Target, antibiotic biosynthesis monooxygenase from Actinomycetes: MSEIHLTGQLICKSEDEARIVTFHLAEHIERTRAEPGCVSFEVTAAGDPLVWSVEERFEDERVFKLHQERVAGSEWGRVTAGIERRYSIEGLAR

Starting minibinder: GEKIIDVRFTIIDKDGNEIIRDRRIIAKDEEEEQLILFSLSNEAIDFVKKVVKEYFPDDGKDEETVEMEVYKDDGSLAFFVTIEEN

The predicted pose of the binder on its target:
């Protein structure tokens, strides 16, 4: 079993984008942590008020893709779609 | 007006050699641009796998890292993802 490990940053270019993140983040974290196969999910302030550090762990690629599908249909995904992301993903098989 | 999305895939093998593949997507307006950017972000793993298979059709064991960069019409980075294969 290969655990998926995603690390990176959500980088807002404005206070308006940061307010969107701040307003929606708690629910996004709660829903993600409740997903079967979510090992851990952390999104924390990075010191810069426009930047959040992201660290996610999922049991395998299957559950990670299910997570991505839920996010795609979620309010979080819709309102944050334009916010810059810099991610590194490890653990993908084959 | 039309919006241009530029996507760059950089395939990095175990020796550090880089193979670059660029794609350009044209959205008819800003609304379509946002939908395409969102889709690219959510399906990044699938897009990376397609590009690797196109370049290494039998297997992908020569590469260790694939970078995907997506740029908006104004040239700014929309997202950057690095995917490491086992």
């Amino acid at each position: 079993m290969s655990e998926i490990h995603l690390t990176g940053q959500l980088i807002c270019k404005s206070e308006d984008e940061a307010r969107i993140v701040t307003f929606h983040l708690a629910e996004h974290i709660e829903r993600t942590r409740a997903e079967p196969g979510c090992v851990s999910f952390e999104v924390t302030a990075a010191g810069d008020p426009l930047v959040w550090s992201v660290e996610e762990r999922f049991e395998d690629e299957r559950v990670f893709k299910l997570h991505q599908e839920r996010v795609a249909g979620s309010e979080w995904g819709r309102v944050t779609a334009g916010i810059e992301r810099r991610y590194s993903i490890e653990g993908l098989a084959r | 007006g039309e919006k241009i999305i530029d996507v760059r895939f950089t395939i990095i093998d175990k020796d550090g050699n880089e193979i670059i593949r660029d794609r350009r997507i044209i959205a008819k307006d800003e609304e379509e641009e946002q939908l395409i950017l969102f889709s690219l972000s959510n399906e990044a793993i699938d897009f990376v796998k397609k590009v690797v298979k196109e370049y290494f059709p039998d297997d992908g064991k020569d590469e260790e890292t694939v970078e995907m960069e997506v740029y908006k019409d104004d040239g700014s980075l929309a997202f950057f993802v690095t995917i490491e294969e086992n």

All structures and binding outcomes here are computed, not measured.

## Trial 1

The starting binder is the first template. How does it respond to Phe38Leu + Ile45Phe + Val81Ser, in helix 1 and strand 4?

The modelled interface deteriorates sharply. The original side chains cover target Ala72, Phe64 and Tyr87, respectively, but the variant has no reliable pose. Crowding at 45 or lost hydrophobic packing at 81 could be responsible.

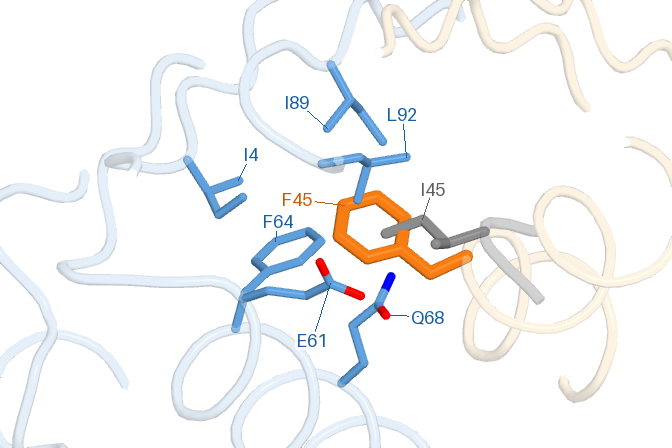
Ile45Phe near target Phe64, Ile89 and Leu92, with the old side chain gray, the new orange and target residues blue. Here and below, any dashes link polar atoms that lie close in one sampled model; the description keeps to bonds found in a majority of the models.

## Trial 2

What does Leu77Phe + Thr82Val + Glu84Thr do, in strand 4 and the preceding loop?

It is predicted to be harmful. The strand keeps its backbone hydrogen bonds, and binder Phe77 reaches target Arg86. However, binder positions 84 and 81 lose contact with target Glu90 and Tyr87, respectively, which may outweigh the gains.

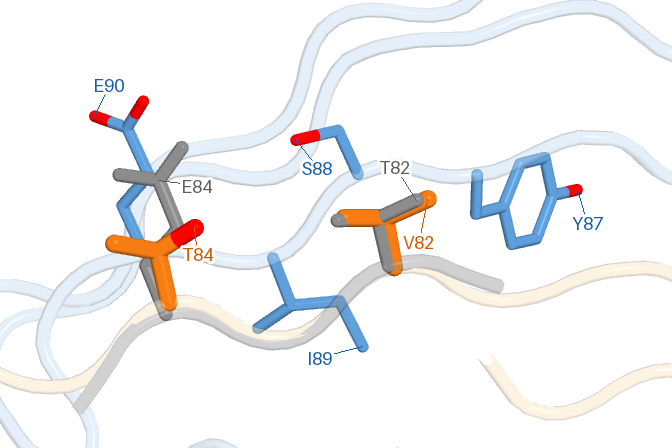
Thr82Val + Glu84Thr beside target Tyr87 through Glu90.

## Trial 3

How do the charge changes Asp46Ala + Lys72Glu + Glu84Lys fare?

The variant is predicted to bind more weakly. Like-charge pairings with target Lys13 and Glu90 disappear, but so do binder Asp46's salt bridge to target Lys65 and binder Ala78's backbone bond to target Arg85. Those losses plausibly dominate.

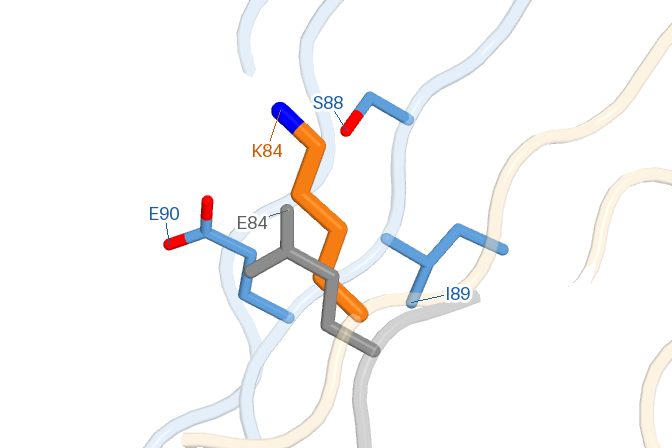
Glu84Lys beside target Ser88, Ile89 and Glu90.

## Trial 4

What follows from Ile45Asn alone, in helix 1?

It is predicted to be neutral, and the template stays. Asparagine gives up packing against target Phe64 and Ile89, but keeps target Leu92 and hydrogen-bonds to target Gln68. Polar bonding apparently offsets the lost hydrophobic contact.

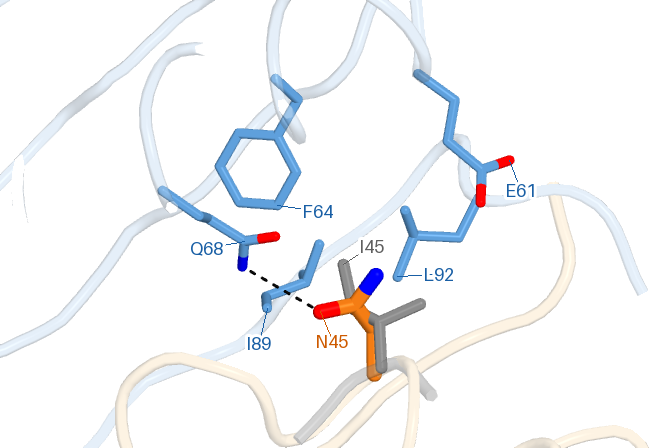
Ile45Asn among target Phe64, Gln68, Ile89 and Leu92.

## Trial 5

What happens with Thr82Leu + Ile83Glu + Asn86Trp, near the binder's C terminus?

The set is predicted to be highly deleterious, and no dependable complex emerges. Binder Ile83 normally rests against target Ile89 and Leu92. A carboxylate would suit that greasy patch poorly, though its effect is not isolated.

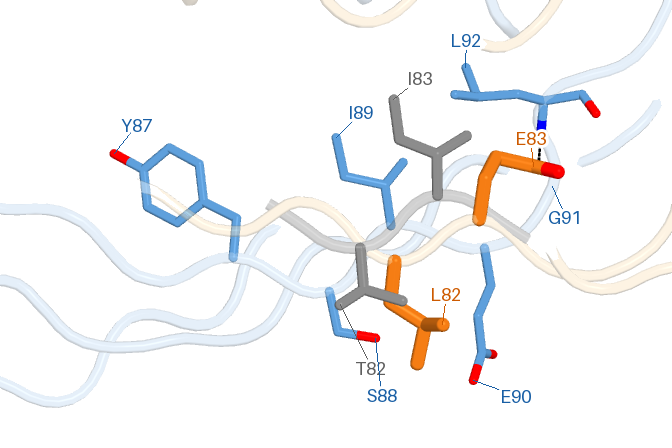
Thr82Leu + Ile83Glu along target Tyr87 through Leu92.

## Trial 6

How does Lys49Ile + Lys72Met + Leu77Arg compare with the template?

It is predicted to be harmful, and the binder's placement becomes uncertain. Isoleucine cannot keep binder Lys49's salt bridge to target Glu61, a possible cause that cannot be separated from the other mutations.

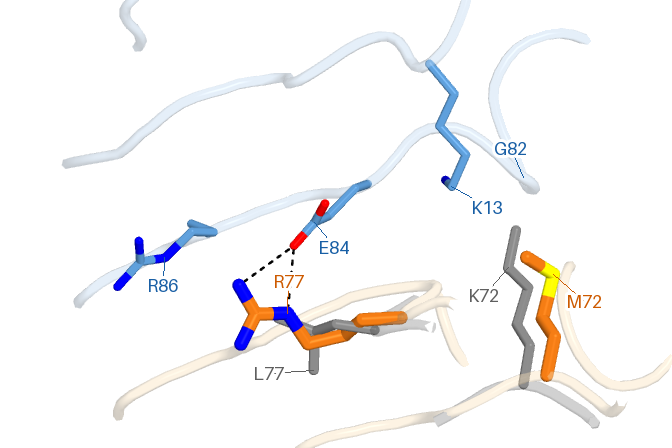
Lys72Met + Leu77Arg near target Lys13, Glu84 and Arg86.

## Trial 7

What is the effect of Ile45His + Asp46Gln + Thr82Trp, across helix 1 and strand 4?

The binder is predicted to bind far more weakly, with no convincing pose. The charge that paired with target Lys65 is gone, while rings replace side chains touching target Phe64 and Ser88. Any of these could contribute.

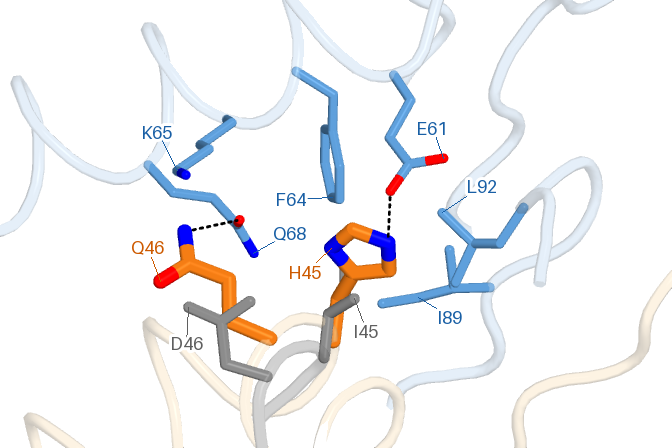
Ile45His + Asp46Gln near target Glu61, Phe64 and Lys65.

## Trial 8

How does Phe79Glu, in strand 4, fare?

It is predicted to be harmless, but is not kept. Packing against target Arg85 gives way to a hydrogen bond with target Tyr87, suggesting that this position does not need an aromatic ring.

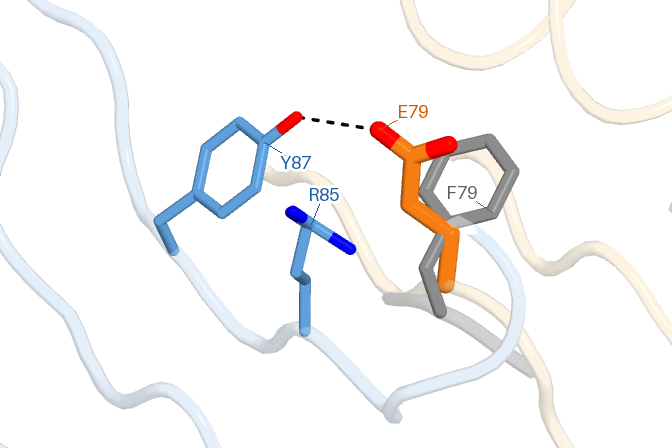
Phe79Glu beside target Arg85 and Tyr87.

## Trial 9

What does Phe38Asn do in helix 1?

The modelled interface improves greatly, and this becomes the template. Asparagine still touches target Gly77 and Ala81 and adds a hydrogen bond to the backbone of target Ala72. Binder Asn42 also gains packing against target Gln68 and Val71. A compact amide probably suits this patch of small residues, where backbone is accessible, better than a bulky ring.

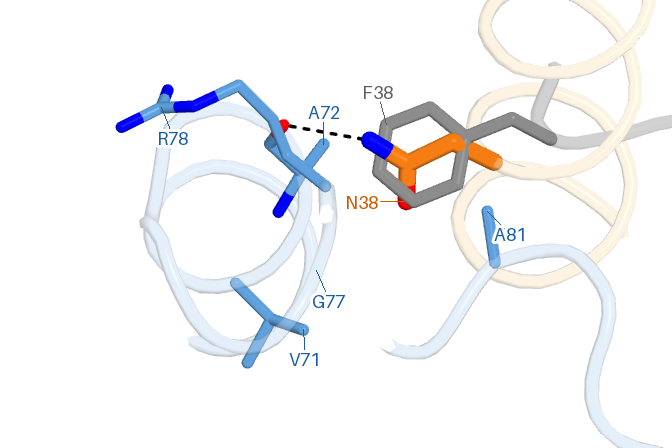
Phe38Asn against target Ala72, Gly77 and Ala81.

## Trial 10

What comes of Gln34Thr + Ile45Tyr + Thr82Glu, in helix 1 and strand 4?

The combination is predicted to be deleterious. Binder Tyr45 hydrogen-bonds to target Glu61 and Ala93 but leaves target Phe64, and packing elsewhere against target Gln68, Glu84 and Glu90 disappears. The ring may fit poorly, although it is not tested alone.

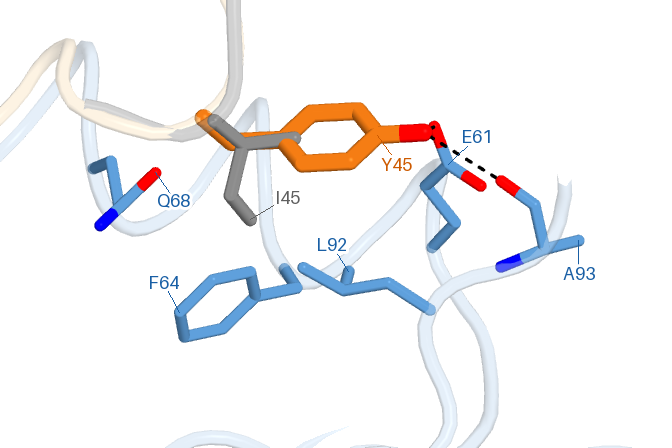
Ile45Tyr among target Glu61, Phe64, Leu92 and Ala93.

## Trial 11

How does the template respond to Phe80Leu + Ile83Thr + Asn86Tyr, in strand 4 and the tail?

The modelled interface deteriorates. Binder Tyr86 gains contact with target Ala93 and Arg94, but the smaller, more polar binder Thr83 no longer reaches target Ile89. Binder Asn38 also loses its hydrogen bond and packing, so the tail's gains appear insufficient.

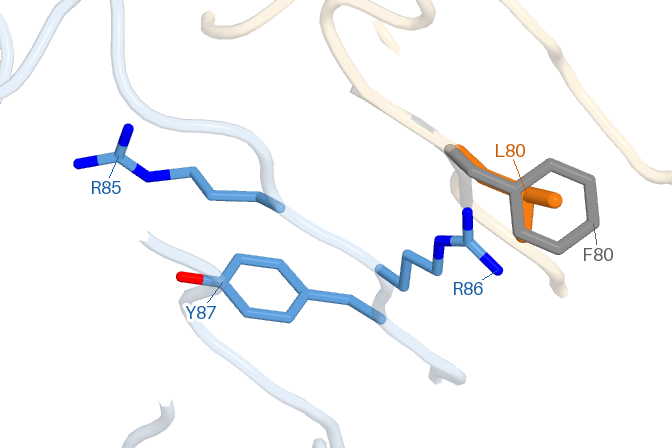
Phe80Leu beside target Arg85, Arg86 and Tyr87.

## Trial 12

What happens with Ser41Ile + Val52Asp + Phe79Gln, in helix 1 and strand 4?

The variant is predicted to bind more tightly and becomes the template. Where serine only grazed target Gln68, binder Ile41 nestles against target Phe64, Gln68 and Tyr87. Position 52, previously without a lasting contact, forms a salt bridge with target Arg94. Together these plausibly outweigh the packing that position 79 loses against target Arg85 and Tyr87.

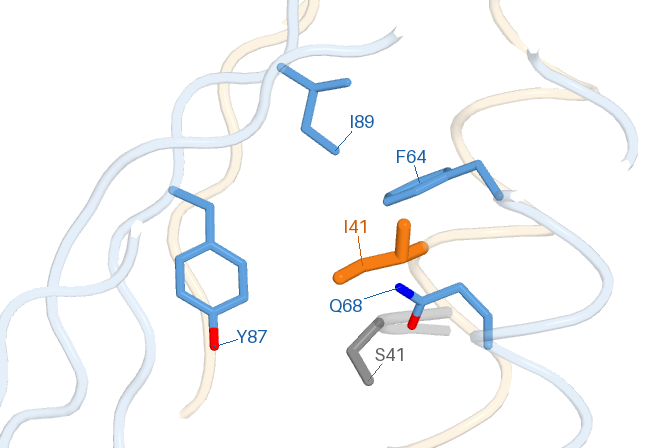
Ser41Ile among target Phe64, Gln68 and Tyr87, with the old binder laid onto the new pose.

## Trial 13

What is the effect of Glu64Phe + Glu84Lys + Glu85Val, in strands 3 and 4?

The set is predicted to be helpful and is carried forward. Binder Phe64 and Val85 lie against target Arg94, though position 85 loses its salt bridge. Binder Lys84 replaces an acid near target Glu90, probably easing repulsion, and binder Val48 now touches target Leu92. Glu84Lys also appears in the unfavorable trial 3, so it guarantees no gain.

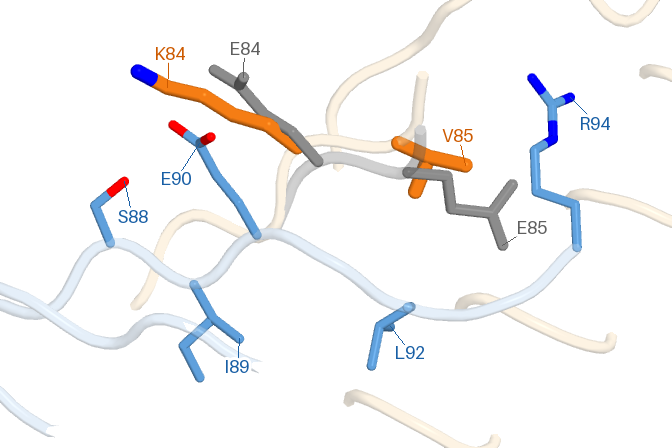
Glu84Lys + Glu85Val near target Glu90, Leu92 and Arg94.

## Trial 14

How does Gln34Asp, in helix 1, fare?

It is predicted to be neutral and is not adopted. Both side chains touch target Ala81, and the added charge finds no steady partner.

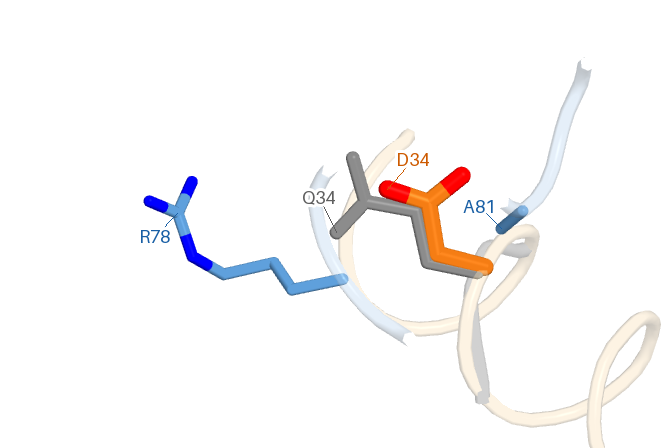
Gln34Asp near target Arg78 and Ala81.

## Trial 15

What does Gln34Trp do at the same site?

The modelled interface holds steady, and the template stays. Contact shifts from target Ala81 to target Arg78, suggesting a position with room for very different side chains.

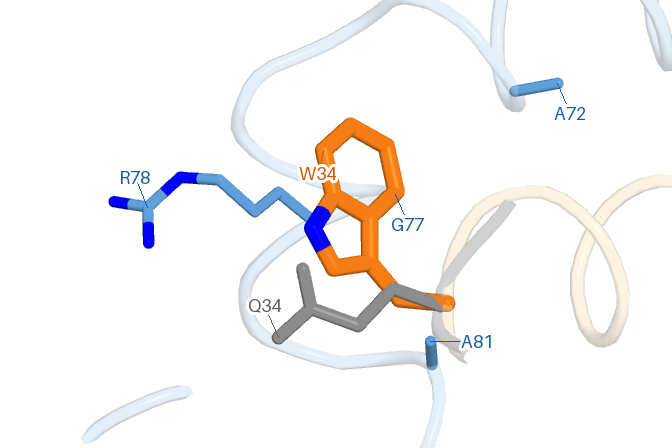
Gln34Trp near target Gly77, Arg78 and Ala81.

## Trial 16

What follows from Val48Glu + Leu77Gly + Lys84Ile, spanning helix, loop and strand?

The set is predicted to be very harmful. The binder shifts pose, and these positions lose their contacts with target Leu92, Lys13, Ile89 and Glu90. Charge beside hydrophobic target Leu92, or a loop loosened by glycine, might be responsible.

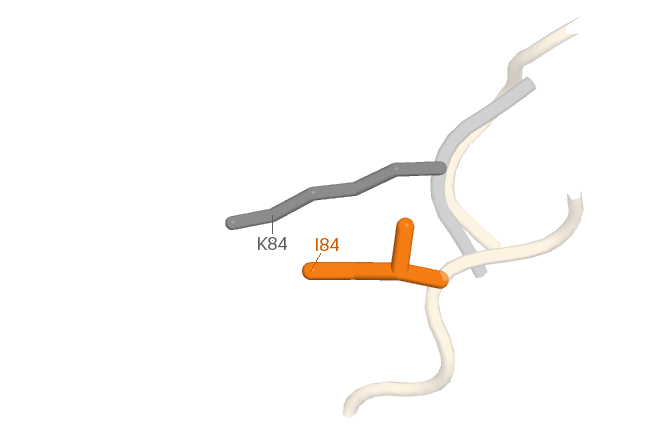
Lys84Ile, with the old binder laid onto the new pose and no target residue near enough to draw.

## Trial 17

What comes of Asn86Ser, at the binder's C terminus?

It is predicted to be harmless, and the template is unchanged. Either small polar residue only brushes target Arg94, so little seems to be at stake.

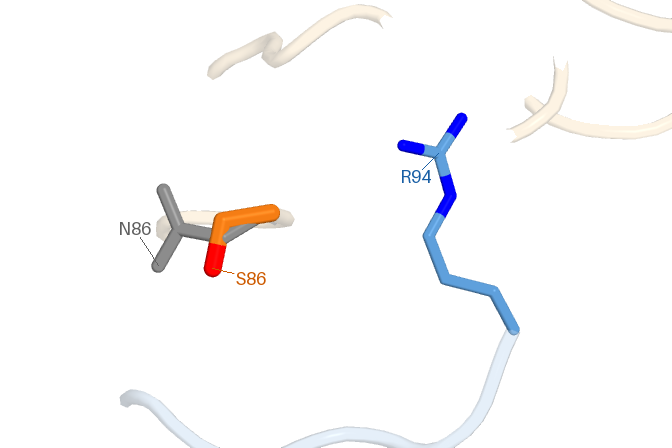
Asn86Ser near target Arg94.

## Trial 18

How does Phe64Glu + Phe80Tyr + Asn86Trp compare with the template?

It is predicted to bind more weakly. Binder Tyr80 preserves its strand contacts and binder Trp86 bonds to the backbone of target Arg94. However, binder positions 64 and 85 lose packing against that arginine, and binder Val48 leaves target Leu92, which may explain the decline.

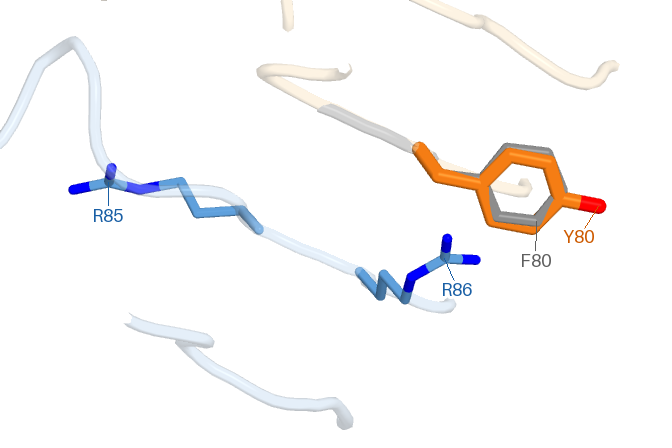
Phe80Tyr beside target Arg85 and Arg86.

## What the target wants

The best design comes from trial 13 and carries Phe38Asn + Ser41Ile + Val52Asp + Glu64Phe + Phe79Gln + Glu84Lys + Glu85Val. It is predicted to bind far more tightly than the start.

Its sequence: GEKIIDVRFTIIDKDGNEIIRDRRIIAKDEEEEQLILNSLINEAIDFVKKVDKEYFPDDGKDEFTVEMEVYKDDGSLAQFVTIKVN

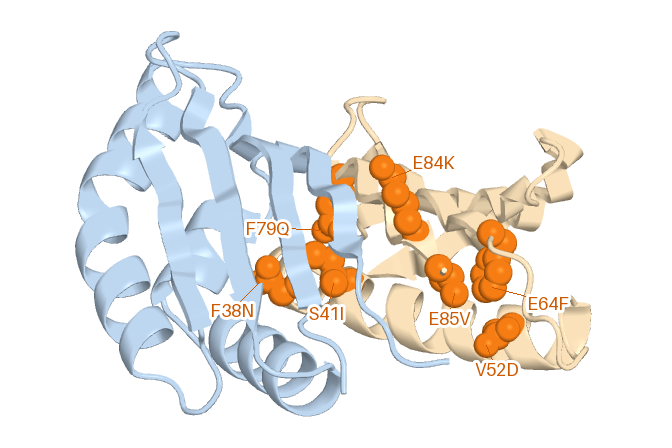
The final complex, with the target pale blue, the binder pale orange and side chains that differ from the start as orange spheres.

The predictions favor a binder strand whose positions 78, 80, 82 and 84 pair with the backbone of target Arg85, Tyr87 and Ile89. Aliphatic side chains at binder 41, 45, 48, 81 and 83 cover target Phe64, Tyr87, Ile89 and Leu92, although 45 also accepts asparagine. The clearest single preference is a small amide at binder 38, bonding to the target's helical backbone.

Around this core, the favored design pairs binder Asp46, Lys49 and Asp52 with target Lys65, Glu61 and Arg94, and sets nonpolar side chains at binder 64 and 85 against that arginine. Binder positions 34, 79 and 86 tolerate the single substitutions tried.

The predictions disfavor phenylalanine at binder 38. More tentatively, since the evidence comes from combined mutations, they disfavor rings at binder 45, acids at 48 or 83, small polar residues at 81 or 83, and losing the salt bridges at 46 and 49.